Mutating a minibinder against bacterial peptide deformylase

The target is bacterial peptide deformylase, with this sequence: MAIRNIRIFGDDVLRKKAKVVKEITPRVQELIDDMFETMYEGEGVGLAAPQVGILKRIAVIDIGEGPLVLINPEILESKGEQTDKEGCLSNPGKVGEVTRPNFVKVRACDEKMDEYELEAEELLARAICHELDHLDGVLFTDRVVGDILDMSYDEEEIGAEEQL

The starting binder has this sequence: LSFRERARAALALYRREFEELRAWFERVVRSGEFDERDIKALRRTIWQLRMRVLLAAEKFGDPRFDRLFRRIQALKAKFREMVARAEQ

Here is the predicted structure of the unmutated complex.
């Protein structure tokens, strides 16, 4: 179990399309564990495998309700709109407003490759959209409405800013 | 329960969880003998409490959640220092 190096915007790996996972190997299980530890250390709510240099369709999320693993995820349905701030562990110190669906239904596999469906709203829906974009080489800055701003360390902005 | 009563209940719960977390962290530091499992458990627990308090601060608007959040961030900083020392 280890903290992995997070790849930063400008790294070509972040623009590549991740590949479908066919089976769970001990190496993939270790990657998932490392991704969670890397996400937690970086204070993020999500992390995608390309962000640690691995082109596999794997994302991990925890918005405070427990770990969620998404292998080969696919959005089946999306509804509504929300516009709110997003940051990214791969673009430290930057934030921008992004419009996402307010609701998504996603199909994915867990770490045992058992298929499941999940309905998500608000923050979880936003996190899912953000991480799935990474799997296709899409960055939040591609979707910003308005300007990309520097993040502040004052109390209010720290409390409002969440790394997806 | 009313909105204000739910806020007070959440604050009491998270304060108690924070004190337990701080006591646990202090025991780990004092012992000087901890392993990768201790580090993993502390990292996850700090993160999850931090996230729940942050979301409660947004939901309820009570500044006592913001103050608790800052205490959790201070504990996270001490935890990072402990991990860095252990890796020397």
């Amino acid at each position: 179990m280890a903290i992995r190096n997070i790849r930063i915007f400008g790294d070509d790996v972040l623009r590549k399309k991740a590949k479908v996972v066919k089976e769970i190997t001990p190496r993939v299980q270790e990657l998932i564990d490392d991704m969670f530890e890397t996400m937690y250390e970086g204070e993020g709510v999500g992390l995608a495998a390309p962000q640690v240099g691995i082109l596999k369709r794997i994302a991990v999320i925890d918005i405070g309700e427990g770990p969620l693993v998404l292998i080969n995820p696919e959005i089946l349905e999306s509804k509504g709109e929300q516009t709110d701030k997003e940051g990214c562990l791969s673009n430290p110190g930057k934030v921008g407003e992004v419009t996402r669906p307010n609701f998504v239904k996603v199909r994915a596999c867990d770490e045992k490759m058992d298929e499941y469906e999940l309905e998500a709203e608000e923050l979880l829906a936003r996190a899912i959209c953000h991480e799935l974009d990474h799997l296709d080489g899409v960055l939040f800055t591609d979707r910003v409405v308005g300007d990309i701003l520097d993040m502040s360390y004052d109390e209010e902005e720290i409390g409002a800013e969440e790394q997806l | 329960l009313s909105f204000r009563e739910r806020a007070r209940a959440a604050l009491a719960l998270y304060r108690r969880e924070f004190e337990e977390l701080r006591a646990w962290f202090e025991r780990v530091v004092r012992s000087g003998e901890f392993d990768e499992r201790d580090i993993k458990a502390l990292r996850r627990t700090i993160w999850q409490l931090r996230m729940r308090v942050l979301l409660a601060a947004e939901k309820f608007g009570d500044p006592r959640f913001d103050r608790l959040f800052r205490r959790i961030q201070a504990l996270k900083a001490k935890f990072r220092e402990m991990v860095a020392r252990a890796e020397q």

Every structure and outcome here is a computed prediction, and none has been confirmed by experiment.

1. Problem: The parent sequence, meaning the best binder so far, is at first the starting one. Its Arg52, in helix 2, hydrogen bonds to the backbone of the target's Gly64. My colleague expects the R52S mutant to bind more poorly. Do the predictions agree? Solution: Yes, predicted binding is weaker, and the mutation is dropped. The mutant cannot be placed reliably on the target. Serine is probably too short to reach the backbone as arginine does.

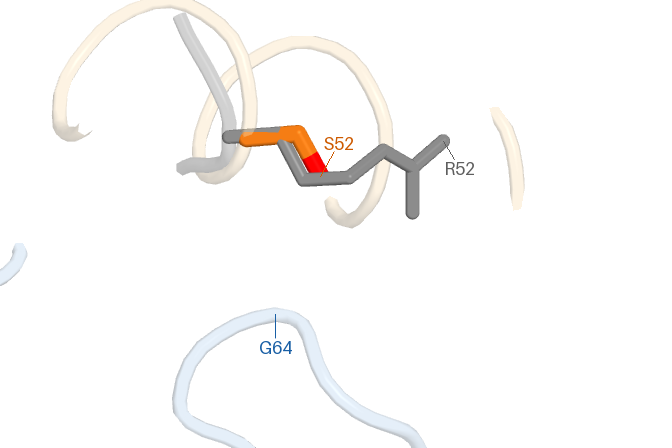
R52S beside the target's Gly64, with the old side chain in gray, the new one in orange and target residues in blue. These views use one predicted model apiece and draw its polar contacts as dashes; only those that persist from model to model count as bonds in the text.

2. Problem: The binder's Glu36, in helix 2, rests against the target's Met1. What does E36R do to the predicted strength of the complex? Solution: Nothing notable, so the parent sequence stays. Arg36 also touches Met1, and the binder's Leu54 picks up the target's Ala160. The contact at position 36 seems indifferent to the sign of the charge.

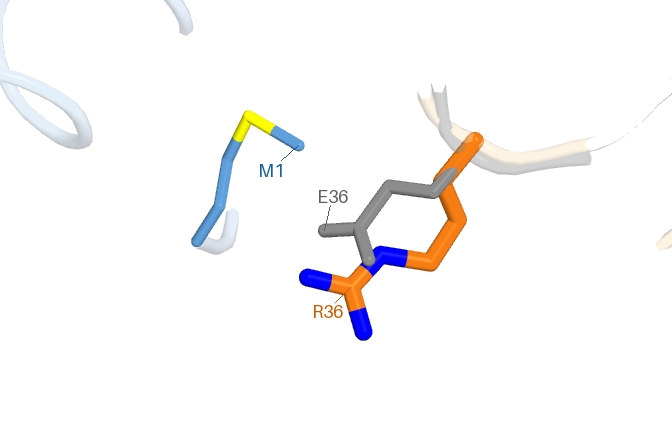
E36R with the target's Met1.

3. Problem: The binder's Leu55, in helix 2, only grazes the target's Ile63, Leu123 and Glu162. Is L55D predicted to be deleterious to binding? Solution: Yes, severely, and it is discarded. No dependable binding arrangement emerges. A short, negative side chain probably suits neither the two hydrophobic neighbors nor the glutamate.

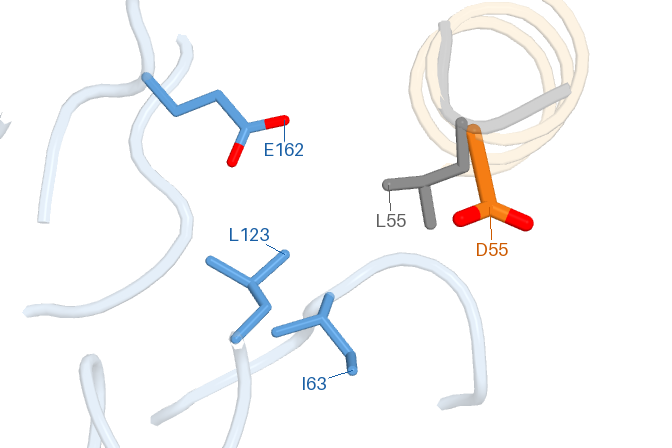
L55D laid onto the parent's pose, near the target's Ile63, Leu123 and Glu162.

4. Problem: R52D replaces the binder arginine that bonds to the backbone of the target's Gly64. Is this mutant, as my colleague thinks, predicted to bind more poorly than the parent sequence? Solution: Yes, and Arg52 is retained. The mutant's placement is uncertain. Like serine, aspartate lacks arginine's reach and positive charge, and losing either could explain both results.

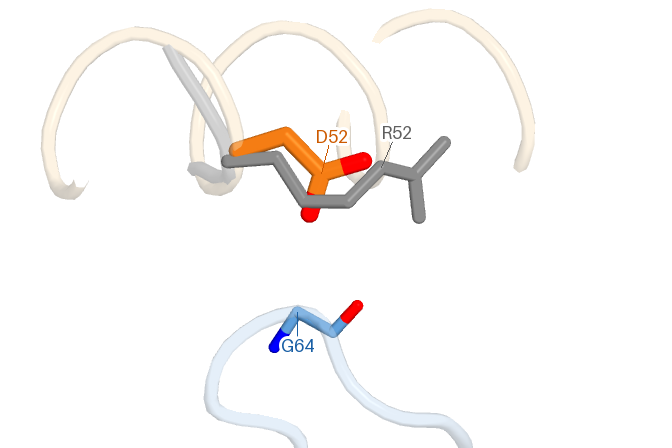
R52D laid onto the parent's pose, beside the target's Gly64.

5. Problem: The binder's Arg70, in helix 3, has no lasting contact with the target. How does R70N affect the modelled strength of the complex? Solution: It makes little difference and is not adopted. Asn70 makes no regular contact either, so this position appears to lie outside the working interface.

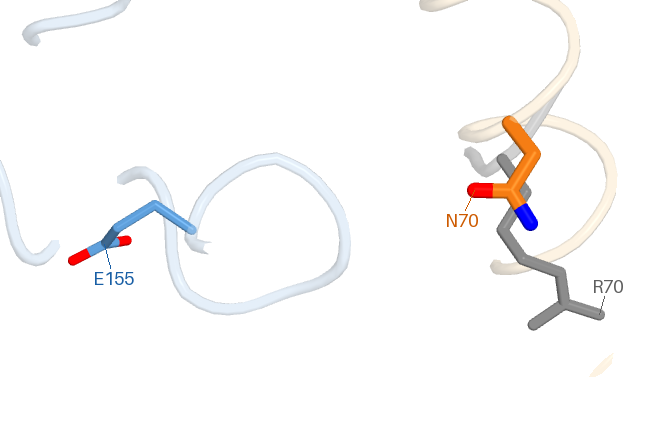
R70N with the target's Glu155.

6. Problem: The binder's Lys76, in helix 3, lies against the target's Glu43 and forms a salt bridge with it. Is K76E expected to harm binding? Solution: Yes, the predicted loss is large, and lysine stays. The mutant finds no convincing position on the target. Reversing the charge likely turns an attraction to Glu43 into a repulsion.

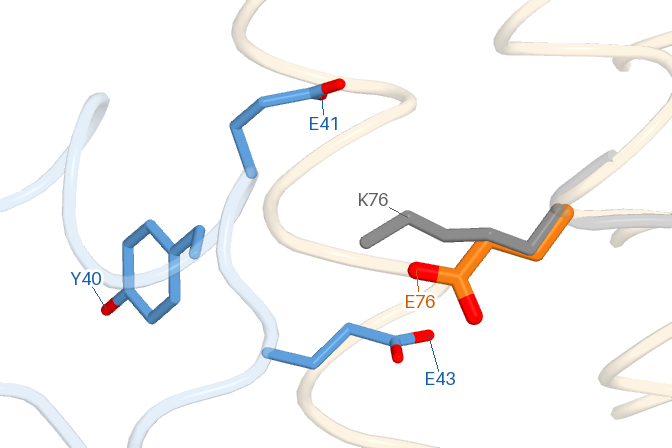
K76E laid onto the parent's pose, near the target's Tyr40, Glu41 and Glu43.

7. Problem: L55Q/R70H/K76I replaces three binder residues: Leu55, which brushes the target's Ile63, Leu123 and Glu162; Arg70, which has no regular partner; and Lys76, which pairs with the target's Glu43. My colleague expects poorer binding. What is the prediction? Solution: It is indeed poorer, and all three mutations are dropped. No trustworthy complex is modelled. Isoleucine cannot form the salt bridge, which may matter, but the three effects cannot be separated.

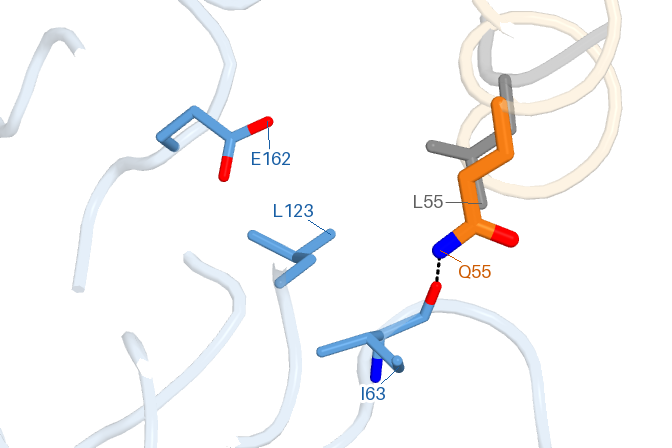
The L55Q mutation near the target's Ile63, Leu123 and Glu162.

8. Problem: The binder's Arg50, in helix 2, makes only glancing contact with the target's Glu43. What does R50E do to the computed strength of the complex? Solution: It weakens it, so Arg50 remains. The mutant's docking is unreliable. Charges act over a distance, and a new glutamate could repel Glu43 even without close contact.

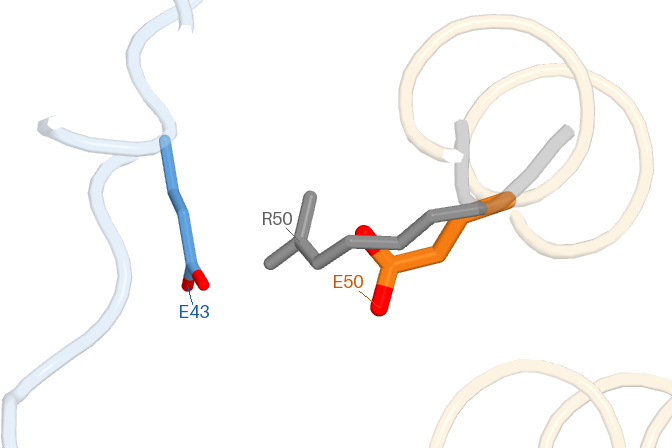
R50E with the target's Glu43.

9. Problem: In helix 2 of the binder, Lys40 touches the target's Met1 and Glu37, Arg44 leans on the target's Tyr40, and Glu58 has no consistent partner. Is K40E/R44K/E58T predicted to be deleterious? Solution: Yes, strongly, and the set is rejected. The binder's position becomes uncertain. Repulsion between its Glu40 and the target's Glu37 is plausible, as is a poorer fit against Tyr40, but no mutation is tested alone.

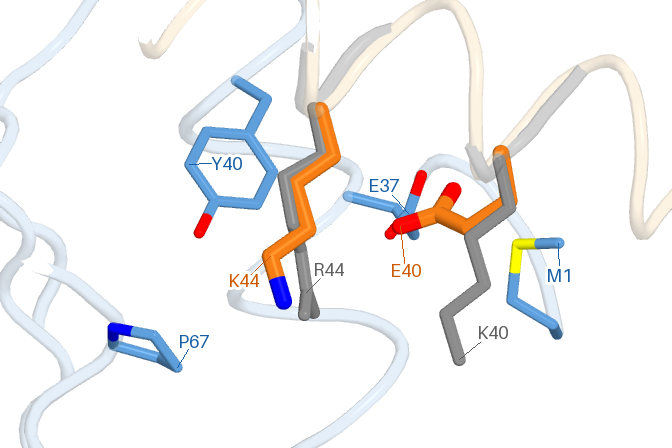
K40E/R44K laid onto the parent's pose, near the target's Met1, Glu37, Tyr40 and Pro67.

10. Problem: The binder's Gln73, in helix 3, just brushes the target's Glu43. My colleague thinks the Q73L mutant will bind more poorly. Is that the prediction? Solution: No, it is predicted to bind more strongly and becomes the parent sequence. Leu73 only skims the target's Glu157. The binder's Gln48 gains contact with the target's Gly64 while Met51 loses it, and the binder's Arg80 gives up its hydrogen bond to the backbone of the target's Glu41. These small shifts do not clearly explain the gain.

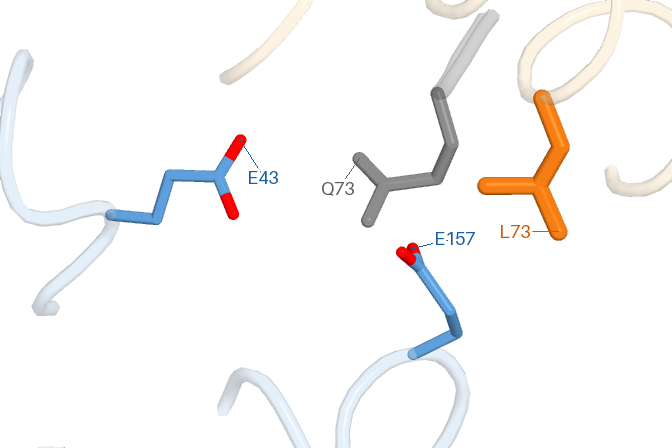
Q73L with the target's Glu43 and Glu157.

11. Problem: In the parent sequence, which now carries Q73L, Leu54 of helix 2 sits against the target's Ile158. What does L54K do to predicted binding? Solution: Very little, and leucine is kept. Lys54 touches the target's Ala160 and hydrogen bonds to its backbone, while the binder's Arg80 regains its bond to the target's Glu41. The polar contacts may simply offset the lost hydrophobic one.

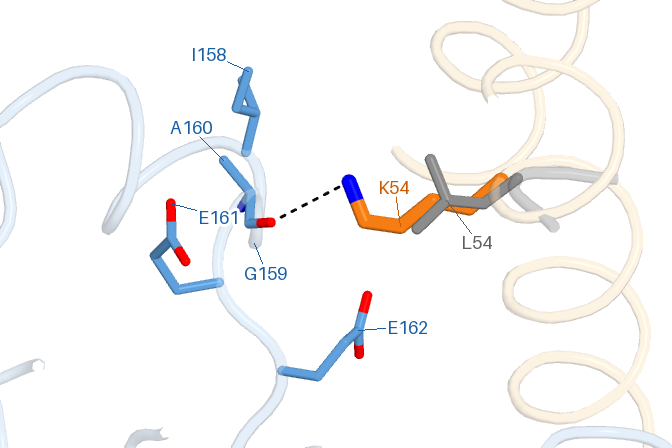
L54K beside the target's stretch from Ile158 to Glu162.

12. Problem: The binder's Lys40 lies against the target's Glu37. Is K40T deleterious to modelled binding? Solution: Yes, and it is not carried forward. Thr40 does hydrogen bond to Glu37, but this apparently cannot replace a long, positive side chain beside an acidic residue. That reading also fits the earlier mutant containing K40E.

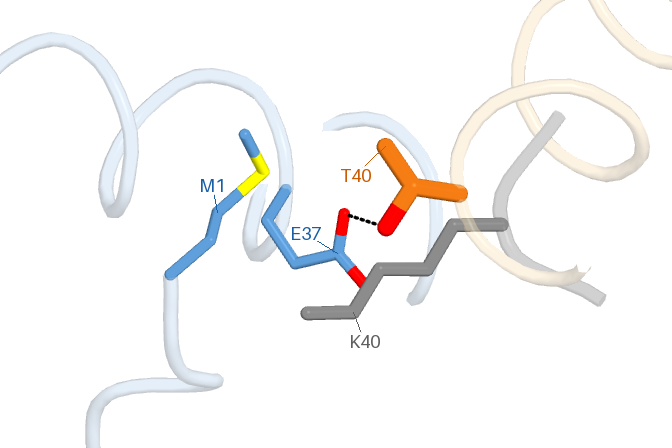
K40T with the target's Met1 and Glu37.

13. Problem: The binder's Leu55 now nestles against the target's Leu123. My colleague expects L55F to bind more poorly than the parent sequence. Would you agree? Solution: The prediction sides with my colleague, so Leu55 stays. Phe55 still meets Leu123, and the binder's Arg50 and Arg80 gain salt bridges to the target's Glu43 and Glu41, respectively. However, the binder's Met51 loses the target's Val45, and Arg52 no longer lies snugly against the target's Gly64. The rigid ring may disturb the fit of its neighbors.

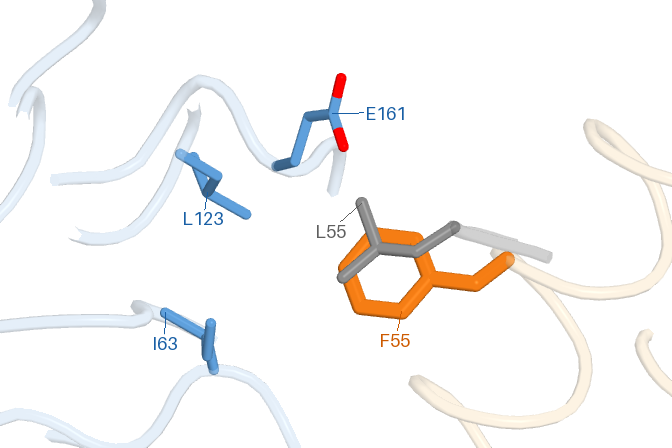
L55F near the target's Ile63, Leu123 and Glu161.

14. Problem: The binder's Trp47, in helix 2, spreads across the target's Tyr40, Glu43, Gly44 and Val45. What does W47H do to the predicted strength of the complex? Solution: It strengthens it greatly, and this mutant becomes the parent sequence. His47 keeps Tyr40 and Val45 and also reaches the target's Asp62, hydrogen bonding to its backbone. The binder's Arg50 now touches Glu43, while its Lys76 and Arg80 bond to the backbones of the target's Tyr40 and Glu41, respectively. The smaller, polar ring probably lets both helices settle into better positions.

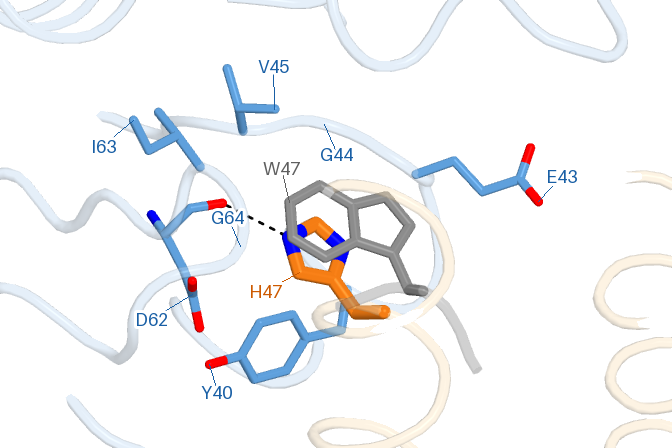
W47H among the target's Tyr40, Glu43, Gly44, Val45 and Asp62.

15. Problem: In the parent sequence, now Q73L/W47H, Met51 of helix 2 covers the target's Val45, Ile63 and Gly64. Is M51Q predicted to be deleterious? Solution: No, it is about neutral, and methionine stays. Gln51 retains Val45 and Ile63 and hydrogen bonds to the target's Glu162. The binder's Arg50 gains a salt bridge to the target's Glu43, while Lys76 no longer rests against that residue. Glutamine's similar length may let it fill much the same space.

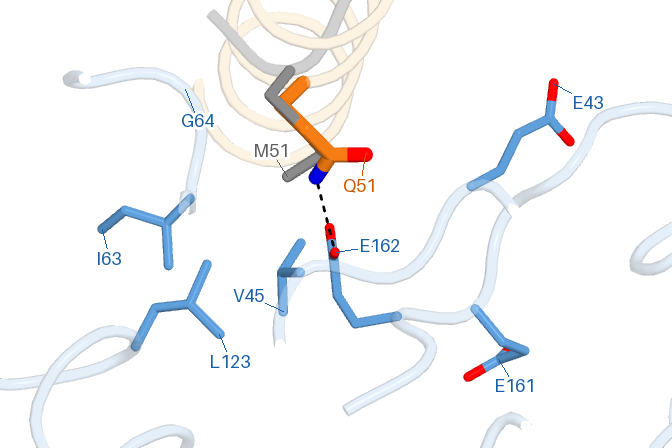
M51Q near the target's Val45, Ile63, Gly64 and Glu162.

16. Problem: The binder's Gln48, in helix 2, hydrogen bonds to the target's Asp62 and fits against both Asp62 and Gly64. Is the Q48H mutant, as my colleague suspects, predicted to bind more poorly? Solution: Yes, and it is set aside. His48 keeps the hydrogen bond and the Gly64 contact but loses the close fit against Asp62, and the binder's Lys76 loses its packing with the target's Glu43. A flexible amide may follow this target loop better than a ring does.

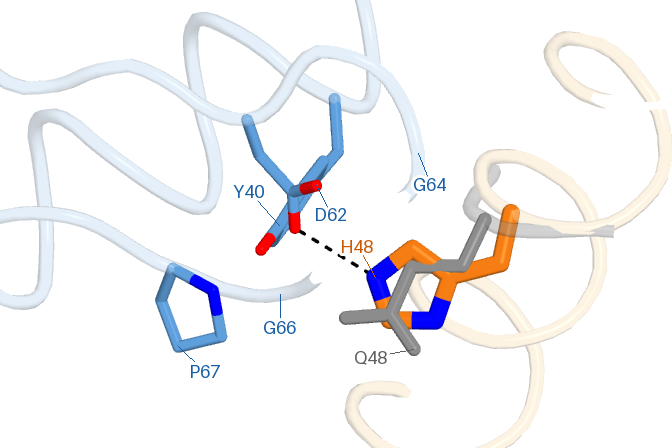
Q48H near the target's Tyr40, Asp62 and Gly64.

17. Problem: The binder's Met51 covers the target's Val45, Ile63 and Gly64, its Arg52 bonds to the Gly64 backbone, and its Leu73 skims the target's Glu157. What does M51K/R52L/L73W do to computed binding? Solution: It weakens it sharply, and none of the three is kept. Lys51 touches Val45 and bonds to the backbone of the target's Glu43, Leu52 touches Gly64 without a hydrogen bond, and Trp73 meets the target's Glu43, Glu157 and Ile158. The binder's Arg50 gains polar contacts, but its His47, Leu55 and Lys76 lose packing against Val45, Leu123 and Glu43, respectively. The earlier replacements of Arg52 make its loss a suspect, though blame cannot be assigned.

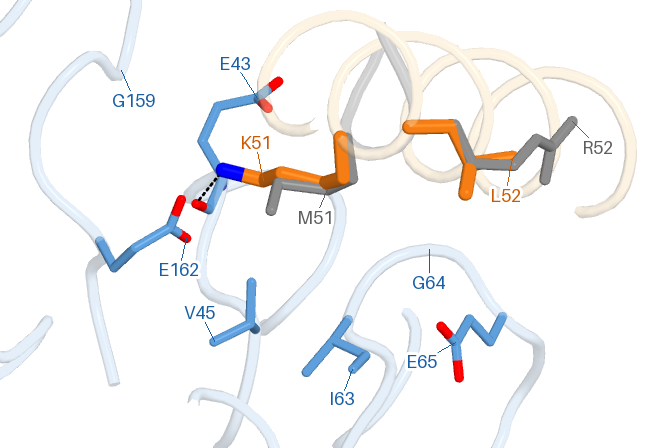
M51K/R52L near the target's Glu43, Val45, Ile63 and Gly64.

18. Problem: The binder's Leu55 rests on the target's Leu123, while its Glu58 and Leu73 only graze the target's Glu161 and Glu157, respectively. Is L55R/E58F/L73R predicted to be deleterious? Solution: No, it is predicted to be advantageous, and all three are kept. Arg55 lies along the target's Ile63 and Leu123, bonds to the Ile63 backbone and forms a salt bridge with the target's Glu65. Phe58 and Arg73 remain marginal contacts. The binder's Arg50 gains a salt bridge to the target's Glu43, while His47 and Lys76 lose packing against the target's Val45 and Glu43. Arginine's hydrocarbon stem and positive tip may suit position 55 in a way that aspartate, glutamine and phenylalanine cannot, but the credit belongs to the set.

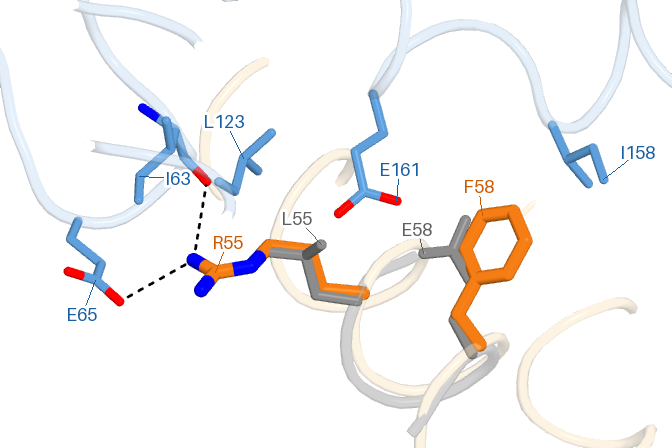
L55R/E58F near the target's Ile63, Glu65, Leu123 and Glu161.

The best design overall carries W47H/L55R/E58F/L73R, with arginine replacing the leucine introduced earlier at position 73. It has a confidently modelled interface and is predicted to bind far better than the starting binder.

Its sequence is: LSFRERARAALALYRREFEELRAWFERVVRSGEFDERDIKALRRTIHQLRMRVLRAAFKFGDPRFDRLFRRIRALKAKFREMVARAEQ

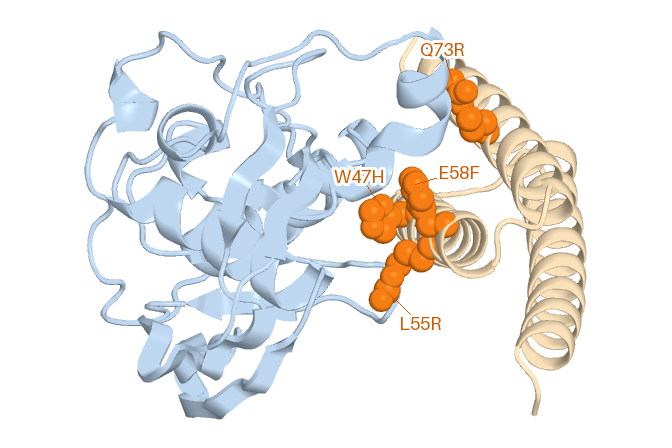
The whole final complex, with the target in pale blue, the binder in pale orange and side chains that differ from the start as orange spheres.

Against this target, the predictions favor positive side chains facing the acidic patch of Glu37, Glu41 and Glu43. The binder supplies Lys40, Arg43, Arg50, Lys76 and Arg80, although Arg43 and Arg80 are never varied and are supported by their contacts alone. The target's Tyr40 is met by the binder's Arg44 and His47, with Lys76 bonding to its backbone.

Along the target's loop from Asp62 to Glu65, the predictions favor well-fitted hydrogen bond donors: histidine rather than tryptophan at binder position 47, glutamine at 48, arginine at 52 and, with less certainty, arginine at 55. Position 51 accepts methionine or glutamine over the target's Val45 and Ile63, while positions 36, 54 and 70 tolerate the substitutions tried. The predictions disfavor acidic residues at binder positions 50, 52, 55 and 76, short side chains at 40 and 52, and the rings tried at 48 and 55.